# Minibinder mutations against a Korarchaeum PUA-like domain protein

The target was the rRNA small subunit methyltransferase F RNA-binding PUA-like domain-containing protein from Candidatus Korarchaeum cryptofilum.

Target sequence: MKEFLEWVKDWFGSEISGVELFPSGKDKIRACSPEAKVEISNVFLRGVYVAKRAPYGFIISIEGSFIIGRSAKRHLVDLSESDFRRWMRGDYIELKLPEKGVYIVRYGEVFAGSGYYDGRVLRNLIPKVRTLEREG

Starting binder sequence: MTLDEAIREFRRAAADPDADPFERAAAALRVLGAALAQLAFDIVETEDDGTPGLALTSEVLPDGRRLIKLRWRRPDSDDDDDDDGVVTLVQPPQ

This is the structural model for those sequences.
Amino acid sequence: MKEFLEWVKDWFGSEISGVELFPSGKDKIRACSPEAKVEISNVFLRGVYVAKRAPYGFIISIEGSFIIGRSAKRHLVDLSESDFRRWMRGDYIELKLPEKGVYIVRYGEVFAGSGYYDGRVLRNLIPKVRTLEREG
Amino acid sequence: MTLDEAIREFRRAAADPDADPFERAAAALRVLGAALAQLAFDIVETEDDGTPGLALTSEVLPDGRRLIKLRWRRPDSDDDDDDDGVVTLVQPPQ
């Protein structure tokens, strides 16, 4: 947990606020409201999925991209509508970014998870379940 | 954009059979952003009826708190991550 918070601060310049973060399993991080309680039957897991450990840092979920991205100072990528449509279909984006590593994707006022920039393309790290179905 | 405005925009896009699926997805992300700013809370796993596509549920619990559920398509898939495509957020207690 301390490693993740330090990485978020160092890499994105972001400070997470308003949520409680906790580890889930061996490599995942979730968040919930500090004092919120939900009394609903069939509760299976607590907290929104935020991040998963990877060799190059952390994969940031869609929910995590909102939580981290709204205060991020670095390593955000703003996509055009055309590129964002490709992104939401699960495609990579070819573009020039200043550094290799994890970027949070932003489109206007919304965030859409993260990608890994290898120096040429931004690889899409959005889970397939979250992507639009392709036409054709 | 307020949560109510975002929900209305999503429902308008979802009700239009000719709407570009991208517009509905973008509207869902706007609902998510507004909800996380106001309701920031748990994923609450509920039964999934297997209906494909992007869905939004907004309801008021017996104690007056608001609950928002967004469901992306359920994968039958070769995908092995912990993200099941369902997010449930609830208004914090007063």

Every structure and every change in binding described here was predicted by computer, and none was measured.

## Asp79Glu

The Asp79Glu mutant was expected to bind about as strongly as the starting design, which remained the running best. Aspartate in this binder loop only grazed target Lys128. Glutamate carried the same charge on a longer side chain but engaged the lysine no better. Elsewhere, binder Phe41 picked up a contact with target Ile67.

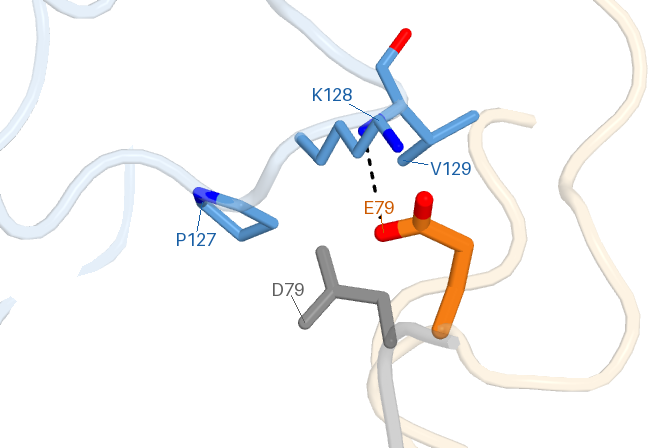
Asp79Glu, with the old side chain in gray, the new one in orange, and target Pro127, Lys128 and Val129 in blue. In every panel, a dashed line is a polar contact in that particular model; the text goes by what most predictions agree on, which may be fewer bonds.

## Pro75Tyr

Pro75Tyr, in the same loop, left predicted binding essentially unchanged and was not kept. Proline had no lasting contact with the target, whereas tyrosine lay against target Lys128 and Val129, and binder Trp72 gained contacts too. Losses elsewhere, including the salt bridge from binder Asp82 to target Lys28, may have offset these gains.

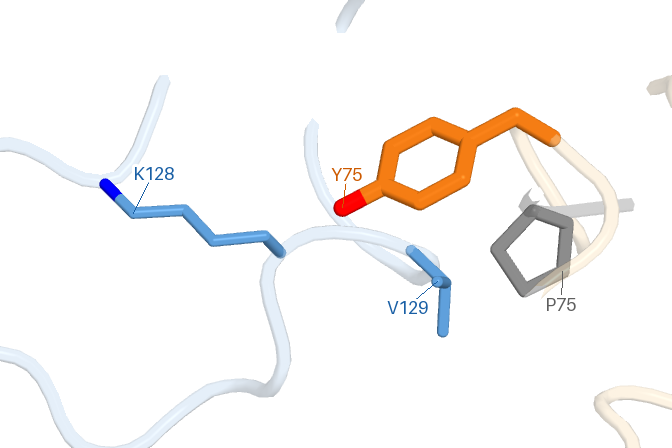
Pro75Tyr beside target Lys128 and Val129.

## Arg8Glu

With Arg8Glu in its first helix, the design was expected to be neither a stronger nor a weaker binder, so arginine stayed. Neither residue touched the target consistently, which probably explains why a full charge reversal was tolerated.

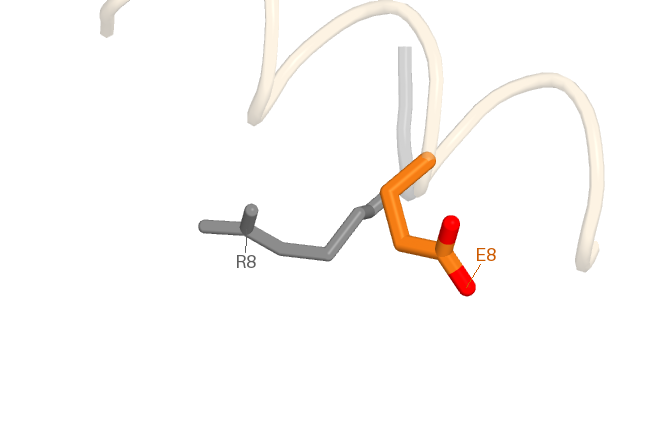
Arg8Glu, with no target residue near enough to be drawn.

## Leu32His

Leu32His, in the second helix, was expected to give a weaker binder and was dropped. Leucine had rested against target Glu63 and Phe66. Histidine kept those neighbors and added a hydrogen bond to Glu63. That bond may not have repaid the cost of taking a polar ring out of water and placing it beside a phenylalanine.

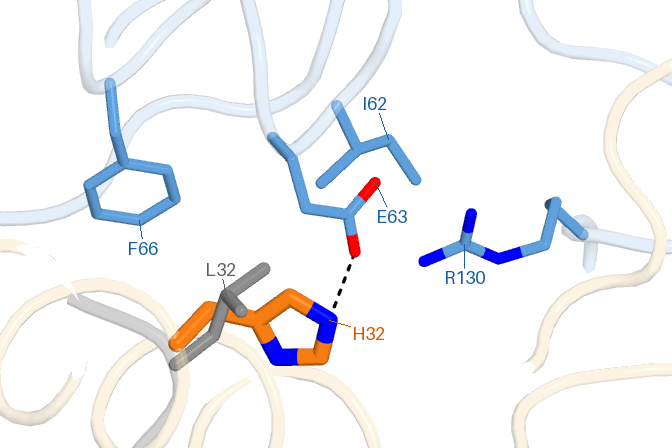
Leu32His among target Ile62, Glu63, Phe66 and Arg130.

## Ile43Ala

The Ile43Ala mutant was expected to be a much stronger binder and became the running best. In the binder's first strand, alanine sat against target Gly47 and Val48, as isoleucine had. The differences lay elsewhere: binder Glu45 traded its contact with target Phe44 for a salt bridge to target Arg46, and binder Arg74 gained a hydrogen bond to the backbone of target Arg89. Binder Val44 and Val90 lost some nonpolar contact.

A plausible reading is that the branched isoleucine crowded this spot, and a methyl group let the strand settle more comfortably against the target.

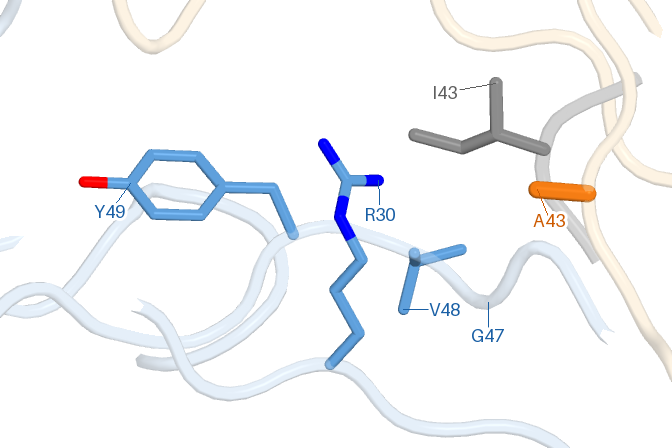
Ile43Ala with target Arg30, Gly47, Val48 and Tyr49.

## Asp42Tyr

Adding Asp42Tyr to the Ala43 design was expected to make it a weaker binder, and the mutation was discarded. Aspartate, also in the first strand, had touched target Cys32 and hydrogen-bonded to the backbone of target Gly47. Tyrosine instead leaned on target Ala36, Val38 and Leu45. The extra nonpolar contact apparently could not replace a short polar link to the backbone.

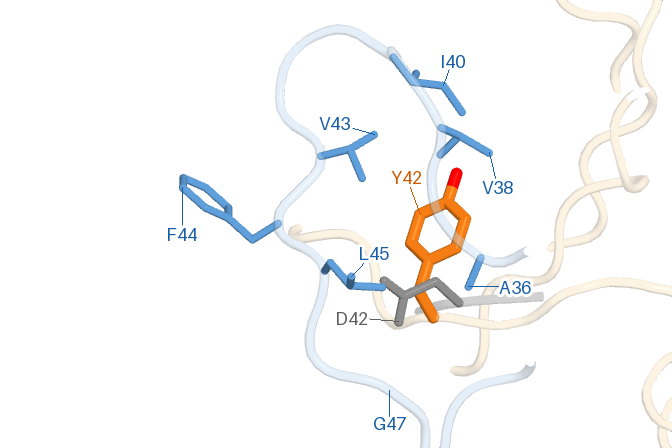
Asp42Tyr with nearby target residues, including Ala36, Val38, Leu45 and Gly47.

## Glu47Arg

A much weaker binder was expected from the loop mutation Glu47Arg, so glutamate was retained. Neither side chain held a contact with the target, and direct contacts therefore did not explain the drop. Target Arg46 switched its salt bridge from binder Glu45 to binder Asp42, suggesting that the charge reversal may have acted indirectly.

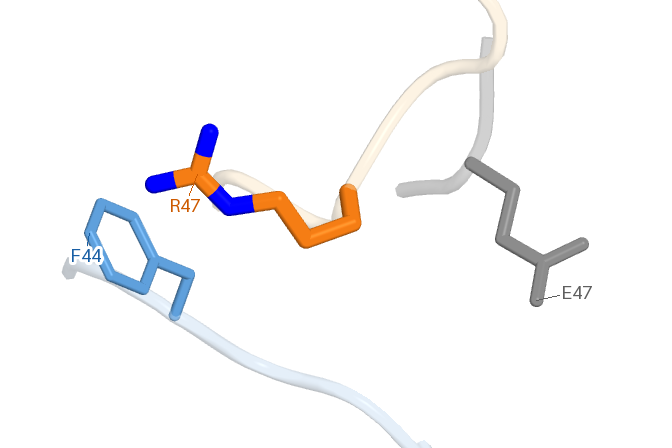
Glu47Arg near target Phe44, with the old binder superimposed on the new pose.

## Trp72Asn

Trp72Asn, in the third strand, was expected to produce a far weaker binder than the running best and was set aside. Tryptophan had lain against target Arg130, while asparagine hydrogen-bonded to the backbone of target Val129 and Thr131. Nearby, binder Arg74 lost its bonds to the backbone of target Arg89 and Val129, though it gained one at Thr131. The broad indole ring probably offered the arginine a surface, and the adjoining binder loop a support, that a small amide could not.

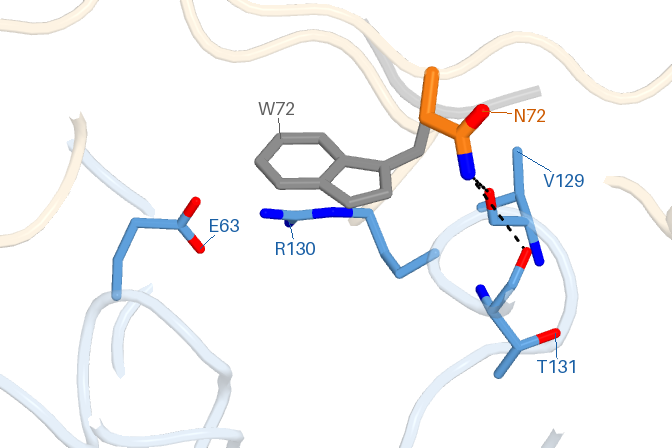
Trp72Asn with target Glu63, Val129, Arg130 and Thr131.

## Gly85Gln

The loop mutant Gly85Gln was expected to be a much weaker binder and went no further. Glycine had only brushed target Val129 and Arg130. Glutamine reached target Tyr49, hydrogen-bonding to its backbone and to target Glu63. However, binder Arg74 lost its bonds to the backbone of target Arg89 and Leu132, and binder Glu45 lost its salt bridge. Making room for a side chain may have shifted the binder at the expense of more valuable interactions.

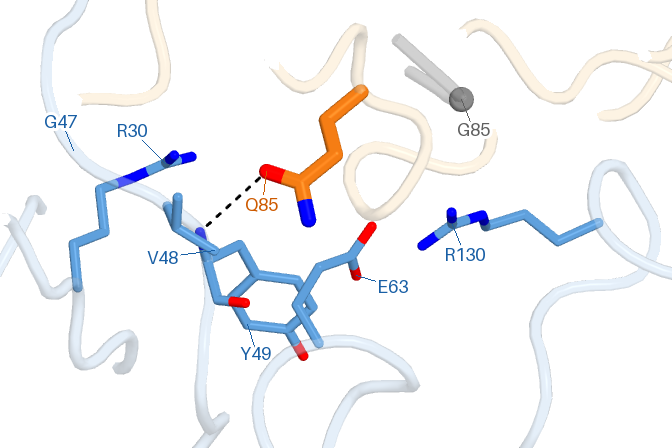
Gly85Gln with target residues including Tyr49, Glu63 and Arg130, the old binder overlaid on the new pose.

## Pro92Tyr

Pro92Tyr was expected to yield a stronger binder and joined Ile43Ala in the running best. In the loop at the binder's C-terminus, proline had touched only target Ala36. Tyrosine spread across target Glu35, Ala36 and Val38 and hydrogen-bonded to the Val38 backbone. The backbone of binder Leu36 also gained a bond to target Arg70, although binder Leu32 and Val87 lost some contact. A large ring with a polar tip probably suited this target loop, which offered both small nonpolar side chains and accessible backbone.

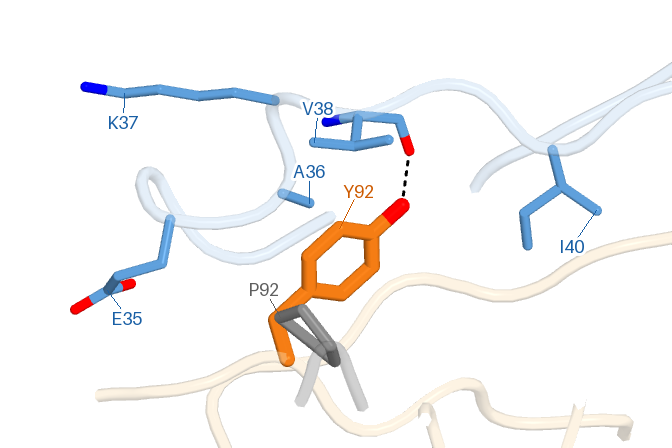
Pro92Tyr beside target Glu35, Ala36, Lys37, Val38 and Ile40.

## Glu45Gln

Expected binding held steady with Glu45Gln, and the running best stayed as it was. By this stage, binder Glu45 no longer formed its salt bridge and met the target through a main-chain hydrogen bond with Leu45. Glutamine preserved that bond and also rested against the leucine. The negative charge thus seemed dispensable at this loop position.

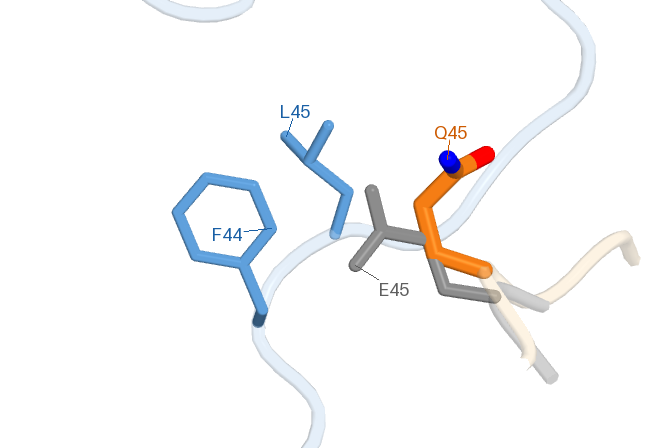
Glu45Gln next to target Phe44 and Leu45.

## Asp42Met

The Asp42Met mutant was expected to be a weaker binder and was not carried forward. In the running best, this strand aspartate now formed a salt bridge with target Arg46 as well as its hydrogen bond to the backbone of target Gly47. Methionine could do neither, although it touched target Cys32, Ala36 and Leu45. Tyrosine had also given up the Gly47 bond, making that loss the likeliest shared cause.

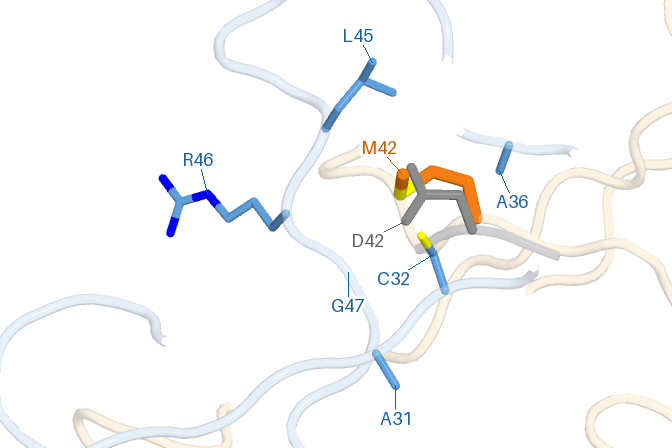
Asp42Met among target Ala31, Cys32, Ala36, Leu45, Arg46 and Gly47.

## Phe41Leu

With Phe41Leu in the first strand, a far weaker binder was expected, and phenylalanine stayed. Its ring had nestled against target Val19, Cys32 and Val48 while its backbone bonded to target Ser33. Leucine kept all of these and even reached target Ile67, so its own contacts did not account for the result. The backbones of binder Leu36 and Leu39, though, lost hydrogen bonds to target Arg70 and Ser33, respectively. The ring's size and flat shape may have held this stretch in position.

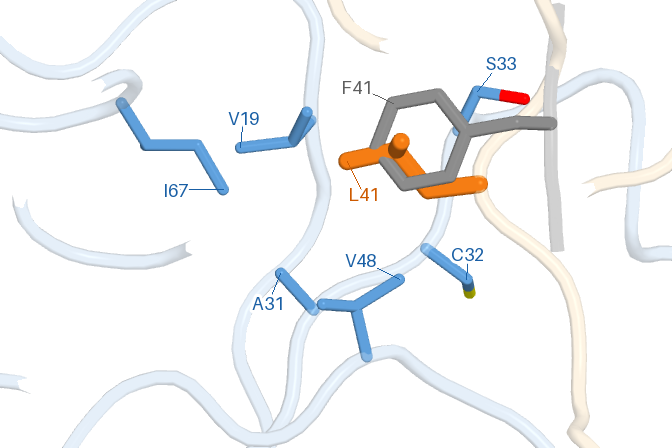
Phe41Leu surrounded by target Val19, Ala31, Cys32, Ser33, Val48 and Ile67.

## Arg74Ile

Arg74Ile was expected to leave a much weaker binder and was rejected. From its loop, arginine had run along target Lys128, Val129, Thr131, Leu132 and Glu133, hydrogen-bonding to Thr131 and to the backbone of target Arg89 and Leu132. Its main chain had also paired with Val129. Isoleucine retained only a glancing touch on that valine. Arginine's reach and hydrogen-bond donors apparently outweighed any repulsion from target Lys128 and Arg134.

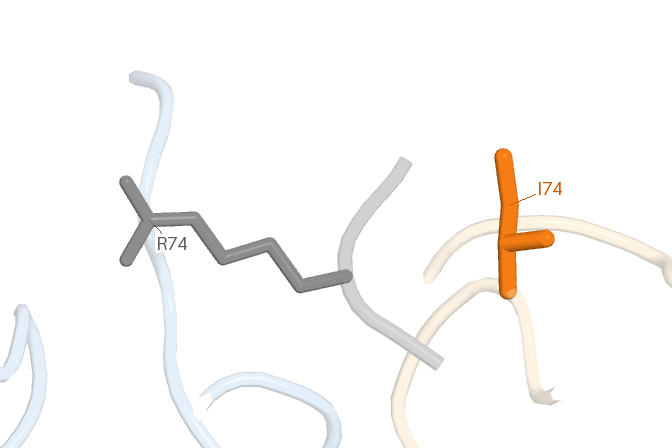
Arg74Ile, with the old binder superimposed on the new pose and no target residue close enough to show.

## Ala26Leu

Ala26Leu, in the second helix, made little difference to predicted binding and was not adopted. Alanine had scarcely reached target Val110, whereas leucine met both that valine and target Tyr107. At the same time, binder Phe22 lost contact with Tyr107 and binder Arg30 with Val110. Leucine seemed simply to take over surface that its neighbors had already covered.

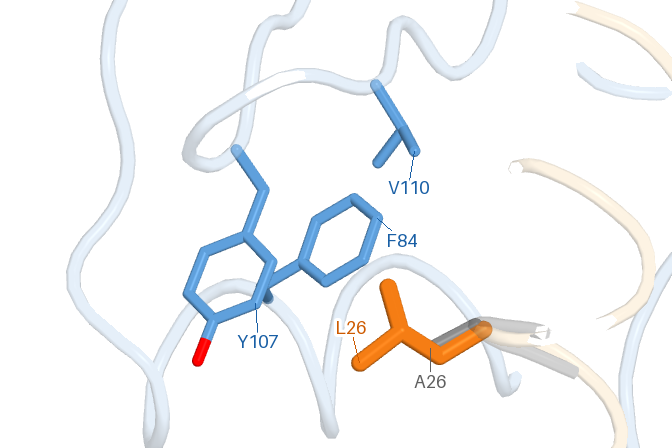
Ala26Leu facing target Phe84, Tyr107 and Val110.

## Pro21Asn

The Pro21Asn mutant was expected to be a binder of similar strength, so the running best was unchanged. At the start of the second helix, proline had skimmed target Leu132 and Glu135. Asparagine sat more firmly against Leu132, while binder Asp83 lost contact with target Tyr49 and some like charges moved apart. These modest changes may have balanced out.

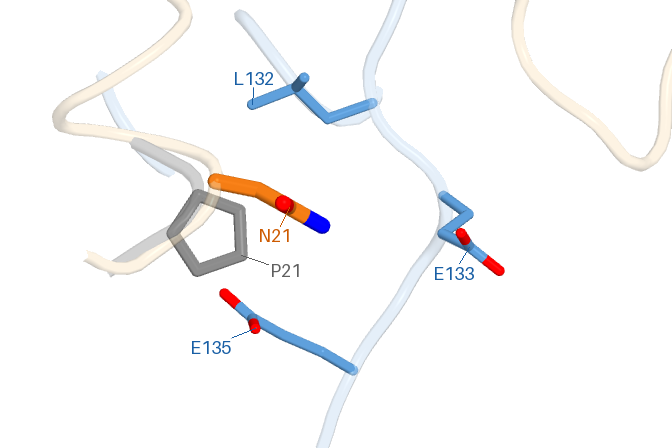
Pro21Asn near target Leu132, Glu133 and Glu135.

## Phe41Ala

Phe41Ala was expected to make the design a much weaker binder and was not retained. Alanine preserved the strand's backbone bonds to target Ser33 but lost the ring's contacts with target Val19, Cys32 and Val48. As with leucine, the backbone bonds from binder Leu36 and Leu39 disappeared. Together, the mutants suggested that this site needed the full aromatic side chain in addition to backbone pairing.

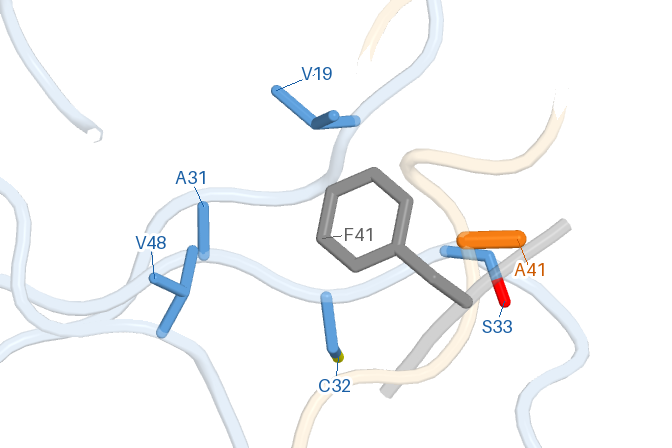
Phe41Ala with target Val19, Ala31, Cys32, Ser33 and Val48.

## Ile43Ala with Pro92Tyr

The best design overall carried Ile43Ala and Pro92Tyr. It was expected to be a much stronger binder than the starting design, and its interface was predicted with confidence.

Final binder sequence: MTLDEAIREFRRAAADPDADPFERAAAALRVLGAALAQLAFDAVETEDDGTPGLALTSEVLPDGRRLIKLRWRRPDSDDDDDDDGVVTLVQYPQ

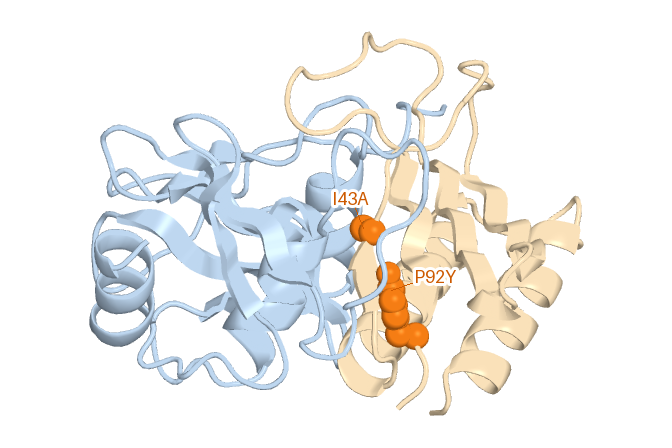
The final complex, with the target in pale blue, the binder in pale orange, and the Ile43Ala and Pro92Tyr side chains as orange spheres.

The predictions favored a closely fitted first strand in the binder: an aromatic Phe41 against target Val19, Cys32 and Val48, a short acidic Asp42 bonded to the backbone of target Gly47, and a small Ala43 beside it. Binder Tyr92 extended the interface over the target loop from Glu35 to Val38.

Along the target's C-terminal loop, they favored the broad ring of binder Trp72 against target Arg130 and the long, hydrogen-bonding side chain of binder Arg74. The binder's second helix presented Phe22, Leu29 and Leu36 to a nonpolar surface that included target Phe66, Phe84 and Met88, although those positions were not varied. In the same helix, leucine was preferred to histidine at position 32.

In the binder, the predictions argued against shrinking Phe41 or Trp72, putting bulky uncharged residues at position 42, making position 74 nonpolar, replacing Gly85 with a long side chain, or reversing the charge of Glu47. Extra contacts alone were a poor guide to predicted binding, and the favored mutations left the main aromatic contacts and hydrogen-bonding anchors in place.